# Replacements in an antibody Fv against a PqqD family protein

The target is a PqqD family protein from a Gemmatimonadota bacterium: MPGETTYTIPDEVLTAQLEGEAVLLDLQTKRYYRLNATAARIWKGVEDRLEPNQIVSALMEEFTVAQTTAQAETERTLRDLRARGLLT

The starting Fv, with each chain numbered sequentially: VH: EVKLLESGPGLVQPSQTLSLTCTVSGFSVTSAQISWVRQPPGKGLEWIAAIEILGYKLYNSALKSRLSINRDTSKSQVFLKMNSLQTEDTAIYFCTRMAPKDKPDYWGPGTMVTVSS VL: DIQMTQSPPSLSASLGDKVTITCQASQDINKYLAWYQQKPGKAPRQLIRYASKLELGTPSRFSGSGSGRDFSFSISNVASEDIASYYCLQYYDVSTFGAGTKLEIK

All structures and outcomes here are computed rather than measured.

## Trial 1: VH E52L/I53H/L54M

VH Glu52 hydrogen-bonds to target Thr69 and the Ala66 backbone. VH Ile53 touches target Thr38 and Phe63, and VH Leu54 touches target Glu73. Is binding lower or higher after these replacements?

Prediction: Lower.

The variant cannot be placed reliably. Leucine cannot make glutamate's hydrogen bonds, but any of the three changes could be responsible.

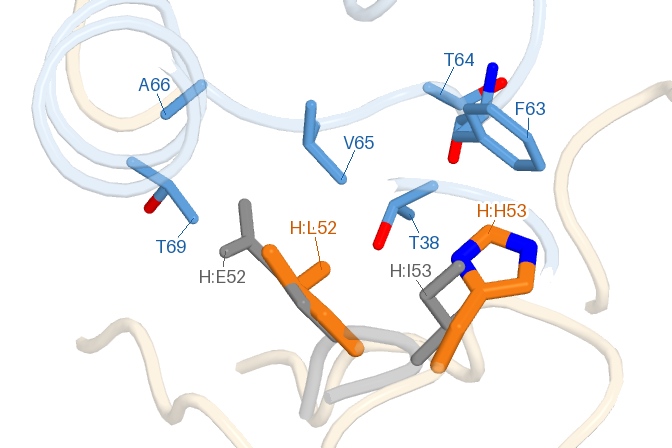
VH E52L/I53H overlaid on the earlier pose, with old side chains gray, new ones orange, and target residues including Phe63, Ala66 and Thr69 blue. Throughout, dashed lines are the polar contacts of just the one model drawn; the text goes by what most predictions agree on, which may be fewer bonds.

## Trial 2: VH E52T/Y56E

Like VH Glu52, VH Tyr56 touches target Thr69, and it also hydrogen-bonds to target Arg76. Does binding get worse or better?

Prediction: Worse, most likely.

No dependable structure emerges. Threonine may be too short to reach glutamate's partners, and position 56 loses its ring.

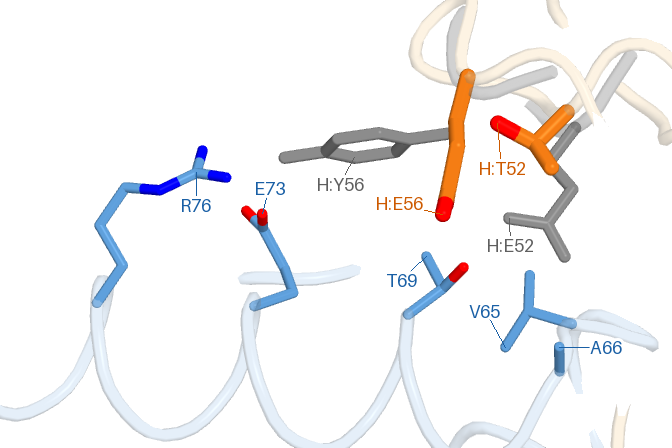
VH E52T/Y56E overlaid on the earlier pose, near target Thr69 and Arg76.

## Trial 3: VH Q33V/D102Y

VH Gln33 hydrogen-bonds to the target's Thr64 backbone, while VH Asp102 has no lasting contact. Keep or toss?

Prediction: Toss; binding worsens.

The new contacts are uncertain, though valine's side chain cannot supply that bond.

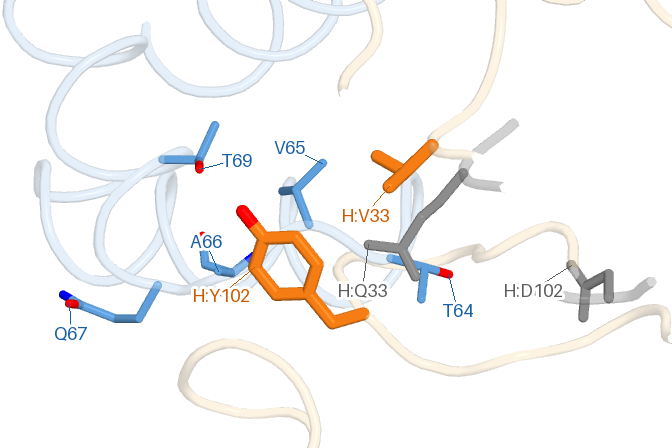
VH Q33V/D102Y overlaid on the earlier pose, near target Thr64 and Val65.

## Trial 4: VH Q33L

VH Gln33, the partner of target Thr64, now changes alone. How does leucine affect binding?

Prediction: It erodes binding.

Placement is again unreliable. A bulky nonpolar group probably sits poorly against the polar backbone.

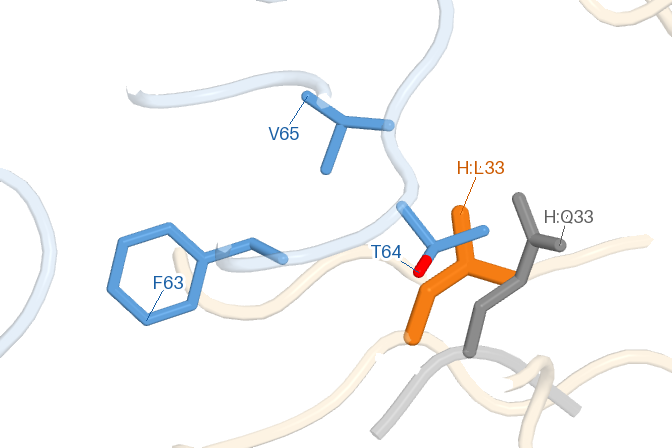
VH Q33L beside target Phe63, Thr64 and Val65.

## Trial 5: VH I53V

VH Ile53 rests against target Thr38 and Phe63. Does valine give a stronger binder, a weaker binder or no change?

Prediction: Stronger binder.

Valine retains only the Phe63 contact, and VH Tyr56 gains a hydrogen bond to target Glu73. Trimming one carbon may let the loop settle better. This becomes the working design.

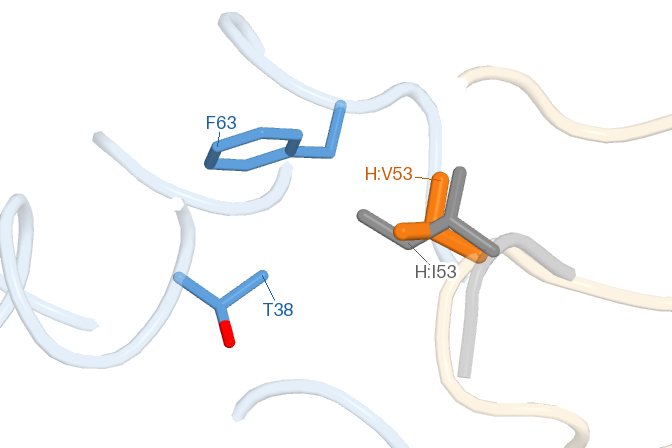
VH I53V beside target Thr38 and Phe63.

## Trial 6: VL R49Q/Y92E

Framework residue VL Arg49 has no regular target partner. VL Tyr92 lies against target Gln67, their backbones hydrogen-bonded. True or false: this variant binds less well than the working design?

Prediction: True, much less well.

No clear binding arrangement is found. Losing the aromatic ring is a plausible cause, though the framework change may contribute.

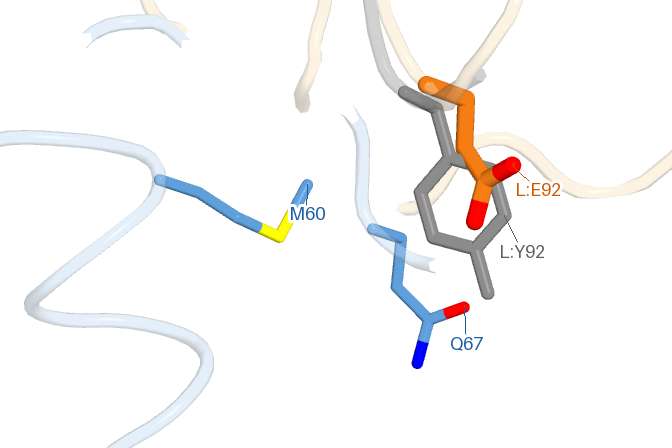
VL Y92E overlaid on the earlier pose, near target Met60 and Gln67.

## Trial 7: VH E52L

VH Glu52, in CDR-H2, touches target Val65 and bonds to Ala66 and Thr69. Is binding lower or higher with leucine alone?

Prediction: Far lower.

The complex becomes uncertain. This isolated replacement suggests that glutamate's hydrogen bonds anchor the loop in a way nonpolar contact cannot.

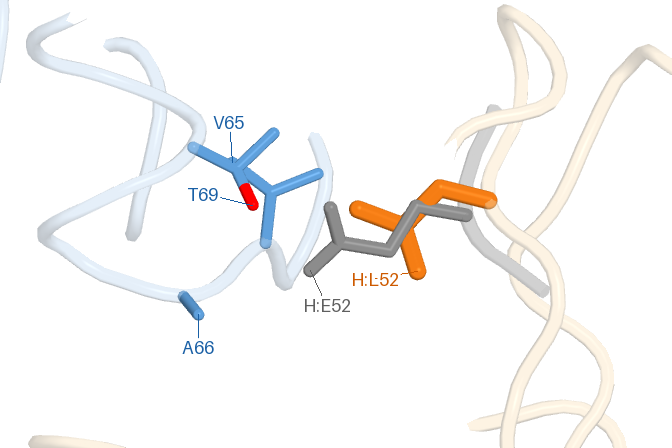
VH E52L overlaid on the earlier pose, near target Val65, Ala66 and Thr69.

## Trial 8: VH L58Y/K101V and VL Y32P

VH Leu58 grazes target Ala66 and Thr69, VH Lys101 grazes target Glu61 and Glu62, and VL Tyr32 contacts target Met60. Does binding get worse or better?

Prediction: Much worse, most likely.

Without a trustworthy structure, suspects include the lost positive charge near two glutamates and proline's constraint on CDR-L1.

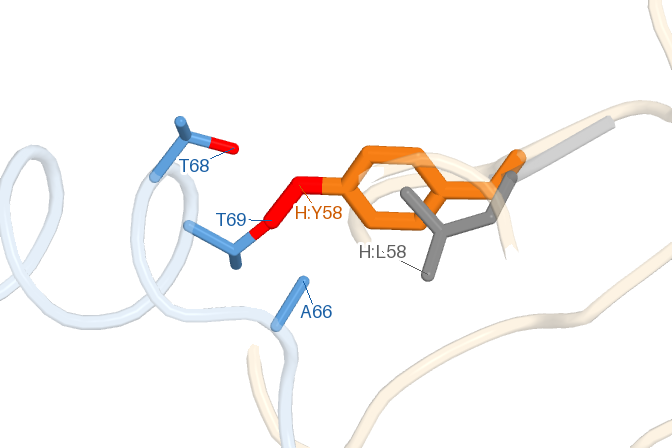
VH L58Y beside target Ala66, Thr68 and Thr69.

## Trial 9: VH E52L/P100I and VL Y92I

VH Glu52 bonds to target Ala66 and Thr69, VH Pro100 skims target Glu62 and Thr64, and VL Tyr92 holds target Gln67. Keep or toss?

Prediction: Toss; binding worsens sharply.

The geometry is unresolved. E52L is damaging alone, so we learn little about its companions.

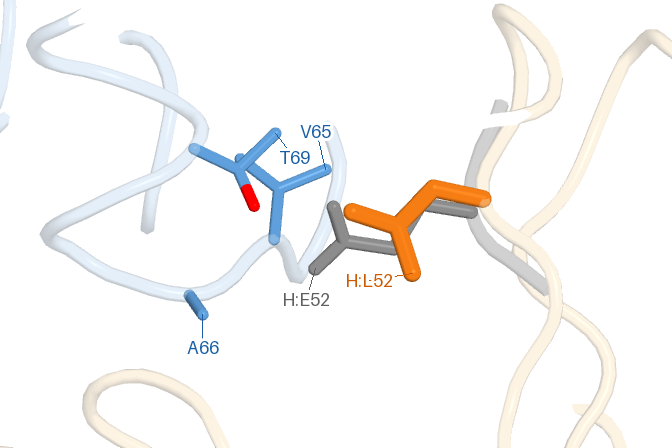
VH E52L overlaid on the earlier pose, near target Val65, Ala66 and Thr69.

## Trial 10: VH E52V and VL Y91H

VH Glu52 has those same bonds, while VL Tyr91 brushes target Met60, Val65 and Ala66. How does this pair change binding?

Prediction: It erodes binding severely.

No convincing placement appears. Valine, like leucine, lacks glutamate's hydrogen-bond acceptors, which may be explanation enough.

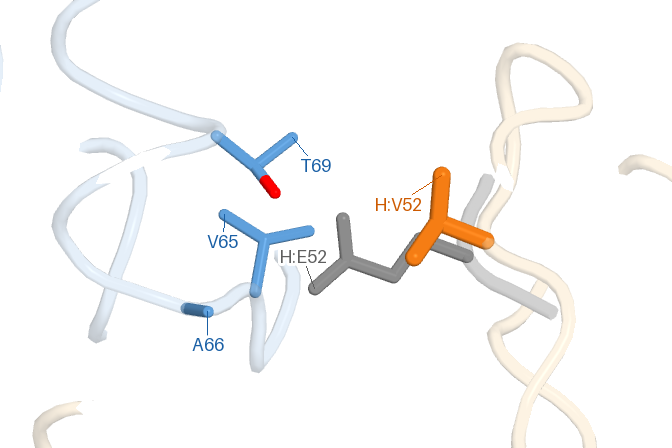
VH E52V overlaid on the earlier pose, near target Val65, Ala66 and Thr69.

## Trial 11: VH Y56F/M98F

VH Tyr56 touches target Thr69 and bonds to Glu73, and VH Met98 meets target Thr64. Stronger binder, weaker binder or no change?

Prediction: Weaker binder.

The contacts cannot be read reliably. Removing the tyrosine hydroxyl plausibly costs the Glu73 bond.

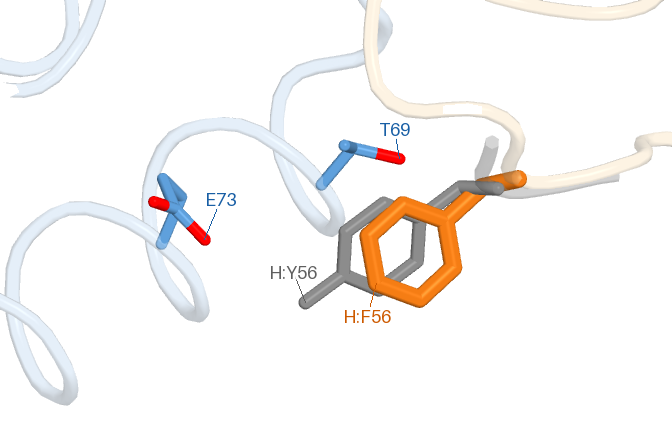
VH Y56F beside target Thr69 and Glu73.

## Trial 12: VH M98F/A99G and VL Y32F

VH Met98 touches target Thr64, to which the VH Ala99 backbone hydrogen-bonds. VL Tyr32 touches target Met60. True or false: this variant binds less well than the working design?

Prediction: False; it binds better now.

Both Thr64 contacts persist, and VL Phe32 spans target Ser57, Met60 and Glu61. VH Lys101 gains packing and a backbone hydrogen bond with target Glu62, while VL Tyr50 reaches target Glu61. A closer fit probably helps, though no single replacement earns the credit. All three carry forward, and the tolerance of M98F casts suspicion on Y56F in trial 11.

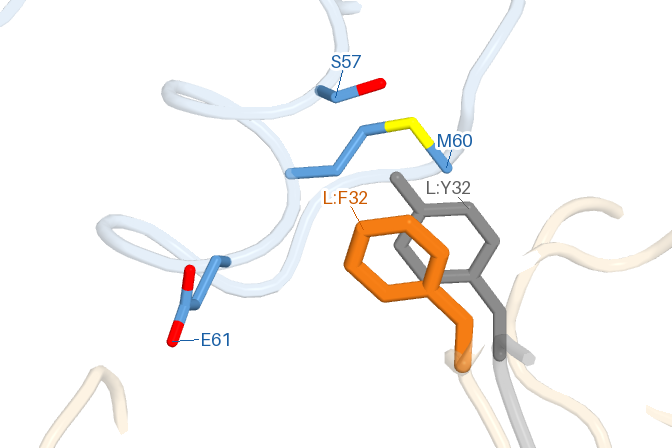
VL Y32F beside target Ser57, Met60 and Glu61.

## Trial 13: VL Y50R

VL Tyr50, in CDR-L2, leans on target Glu61. Is binding lower or higher with arginine?

Prediction: Neither; essentially the same.

Arginine keeps the contact and adds a salt bridge, perhaps offset by the cost of stripping water from the charges. Tyrosine stays.

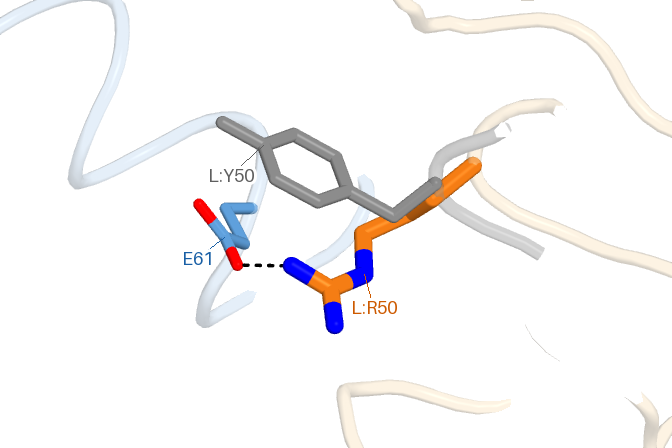
VL Y50R beside target Glu61.

## Trial 14: VL N30Q/V94A

VL Asn30 only just reaches target Ser57, and VL Val94 has no consistent contact. Does binding get worse or better?

Prediction: Better, most likely.

VL Gln30 hydrogen-bonds to Ser57, and VH Tyr56 picks up target Ala72. Glutamine's extra reach is the likelier cause, though VL Ala94, still without a partner, could act indirectly. Both join the working design.

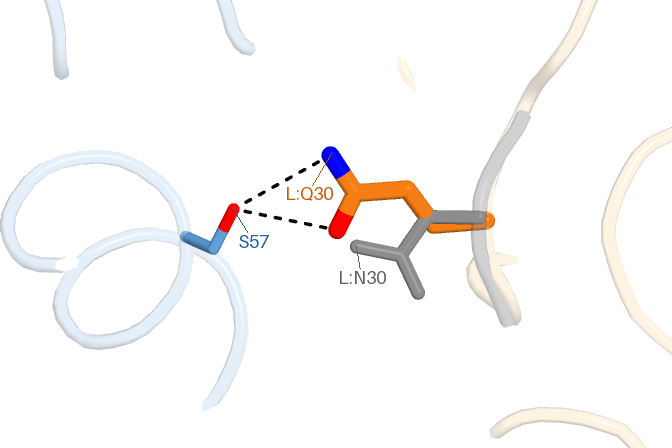
VL N30Q beside target Ser57.

## Trial 15: VH Q33G and VL K53S

VH Gln33 by now only grazes target Thr64, while VL Lys53 forms a salt bridge with target Glu61. Keep or toss?

Prediction: Keep; binding improves.

Neither new residue holds a contact, and VH Gly99 loses its Thr64 bond. VH Leu54 shifts from target Glu73 to Val65 and Thr69. These contacts do not readily explain the gain, though glycine may allow repacking that valine and leucine do not. Both replacements carry forward.

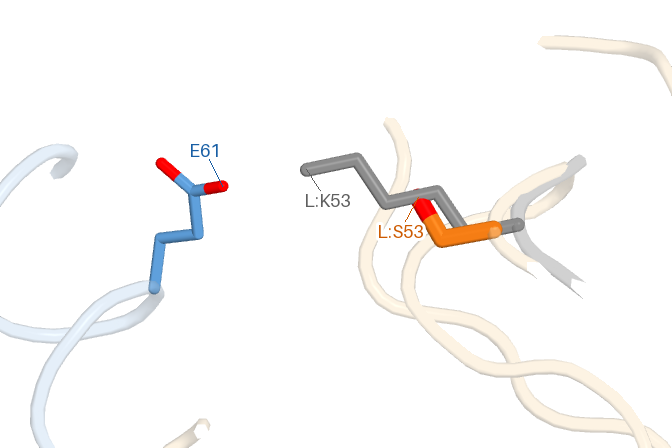
VL K53S beside target Glu61.

## Trial 16: VL F32W/Y92W

VL Phe32 contacts target Met60 and Glu61, and VL Tyr92 contacts target Met60 and Gln67. How do two tryptophans change binding?

Prediction: They erode it severely.

VL Trp32 adds target Ser57, while VL Trp92 keeps Gln67 but loses Met60. VH Lys101 gains target Glu61, VH Leu54 swings back to target Glu73, and VH Leu58 leaves target Ala66. The larger rings may tilt the whole interface.

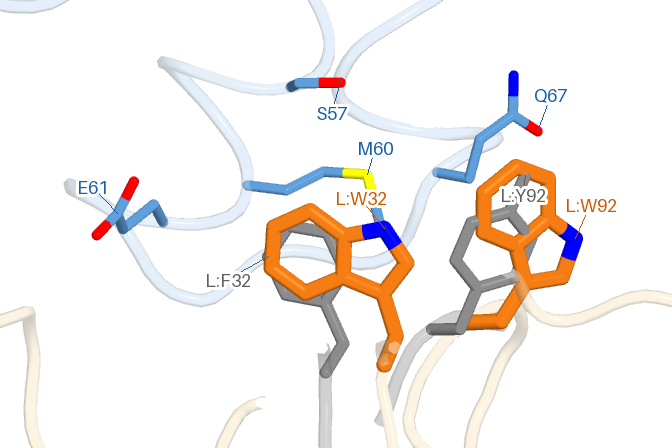
VL F32W/Y92W beside target Ser57, Met60, Glu61 and Gln67.

## Trial 17: VH L58I and VL Y50W/Y92R

VH Leu58 touches target Ala66, VL Tyr50 meets target Glu61, and VL Tyr92 spans target Met60 and Gln67. Stronger binder, weaker binder or no change?

Prediction: A much weaker binder.

No reliable complex results. Every variant lacking VL Tyr92 fares badly, which implicates that position, although it never changes alone.

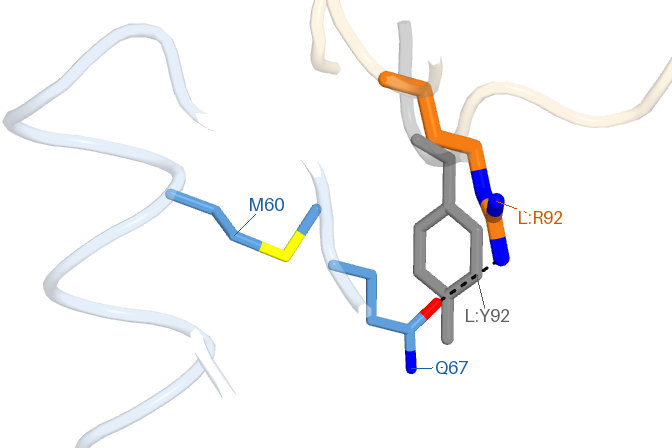
VL Y92R beside target Met60 and Gln67.

## What does this target want?

The best design comes from trial 15 and carries VH Q33G/I53V/M98F/A99G and VL N30Q/Y32F/K53S/V94A. It is predicted to bind far better than the start.

Its sequence: VH: EVKLLESGPGLVQPSQTLSLTCTVSGFSVTSAGISWVRQPPGKGLEWIAAIEVLGYKLYNSALKSRLSINRDTSKSQVFLKMNSLQTEDTAIYFCTRFGPKDKPDYWGPGTMVTVSS VL: DIQMTQSPPSLSASLGDKVTITCQASQDIQKFLAWYQQKPGKAPRQLIRYASSLELGTPSRFSGSGSGRDFSFSISNVASEDIASYYCLQYYDASTFGAGTKLEIK

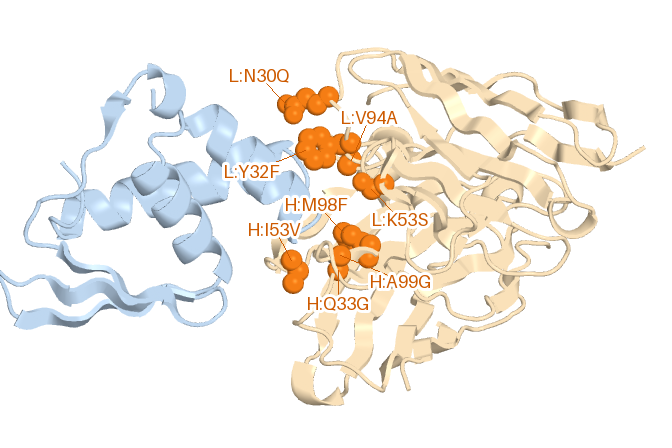
The final complex, with the target pale blue, the binder pale orange and side chains that differ from the start as orange spheres.

The predictions most clearly favor glutamate at VH 52, hydrogen-bonding to target Ala66 and Thr69, with the compact valine at VH 53. Combined replacements also support tyrosine at VH 56 for target Glu73 and at VL 92 for target Met60 and Gln67.

Around these, the favored design sets phenylalanines at VH 98 and VL 32 against target Thr64 and Met60, respectively. Glutamine at VL 30 reaches target Ser57, and lysine at VH 101 forms a salt bridge with target Glu61.

The predictions discourage replacing VH Glu52, putting branched nonpolar residues at VH 33, and pairing tryptophans at VL 32 and 92. An extra salt bridge to target Glu61 brings no predicted gain by itself.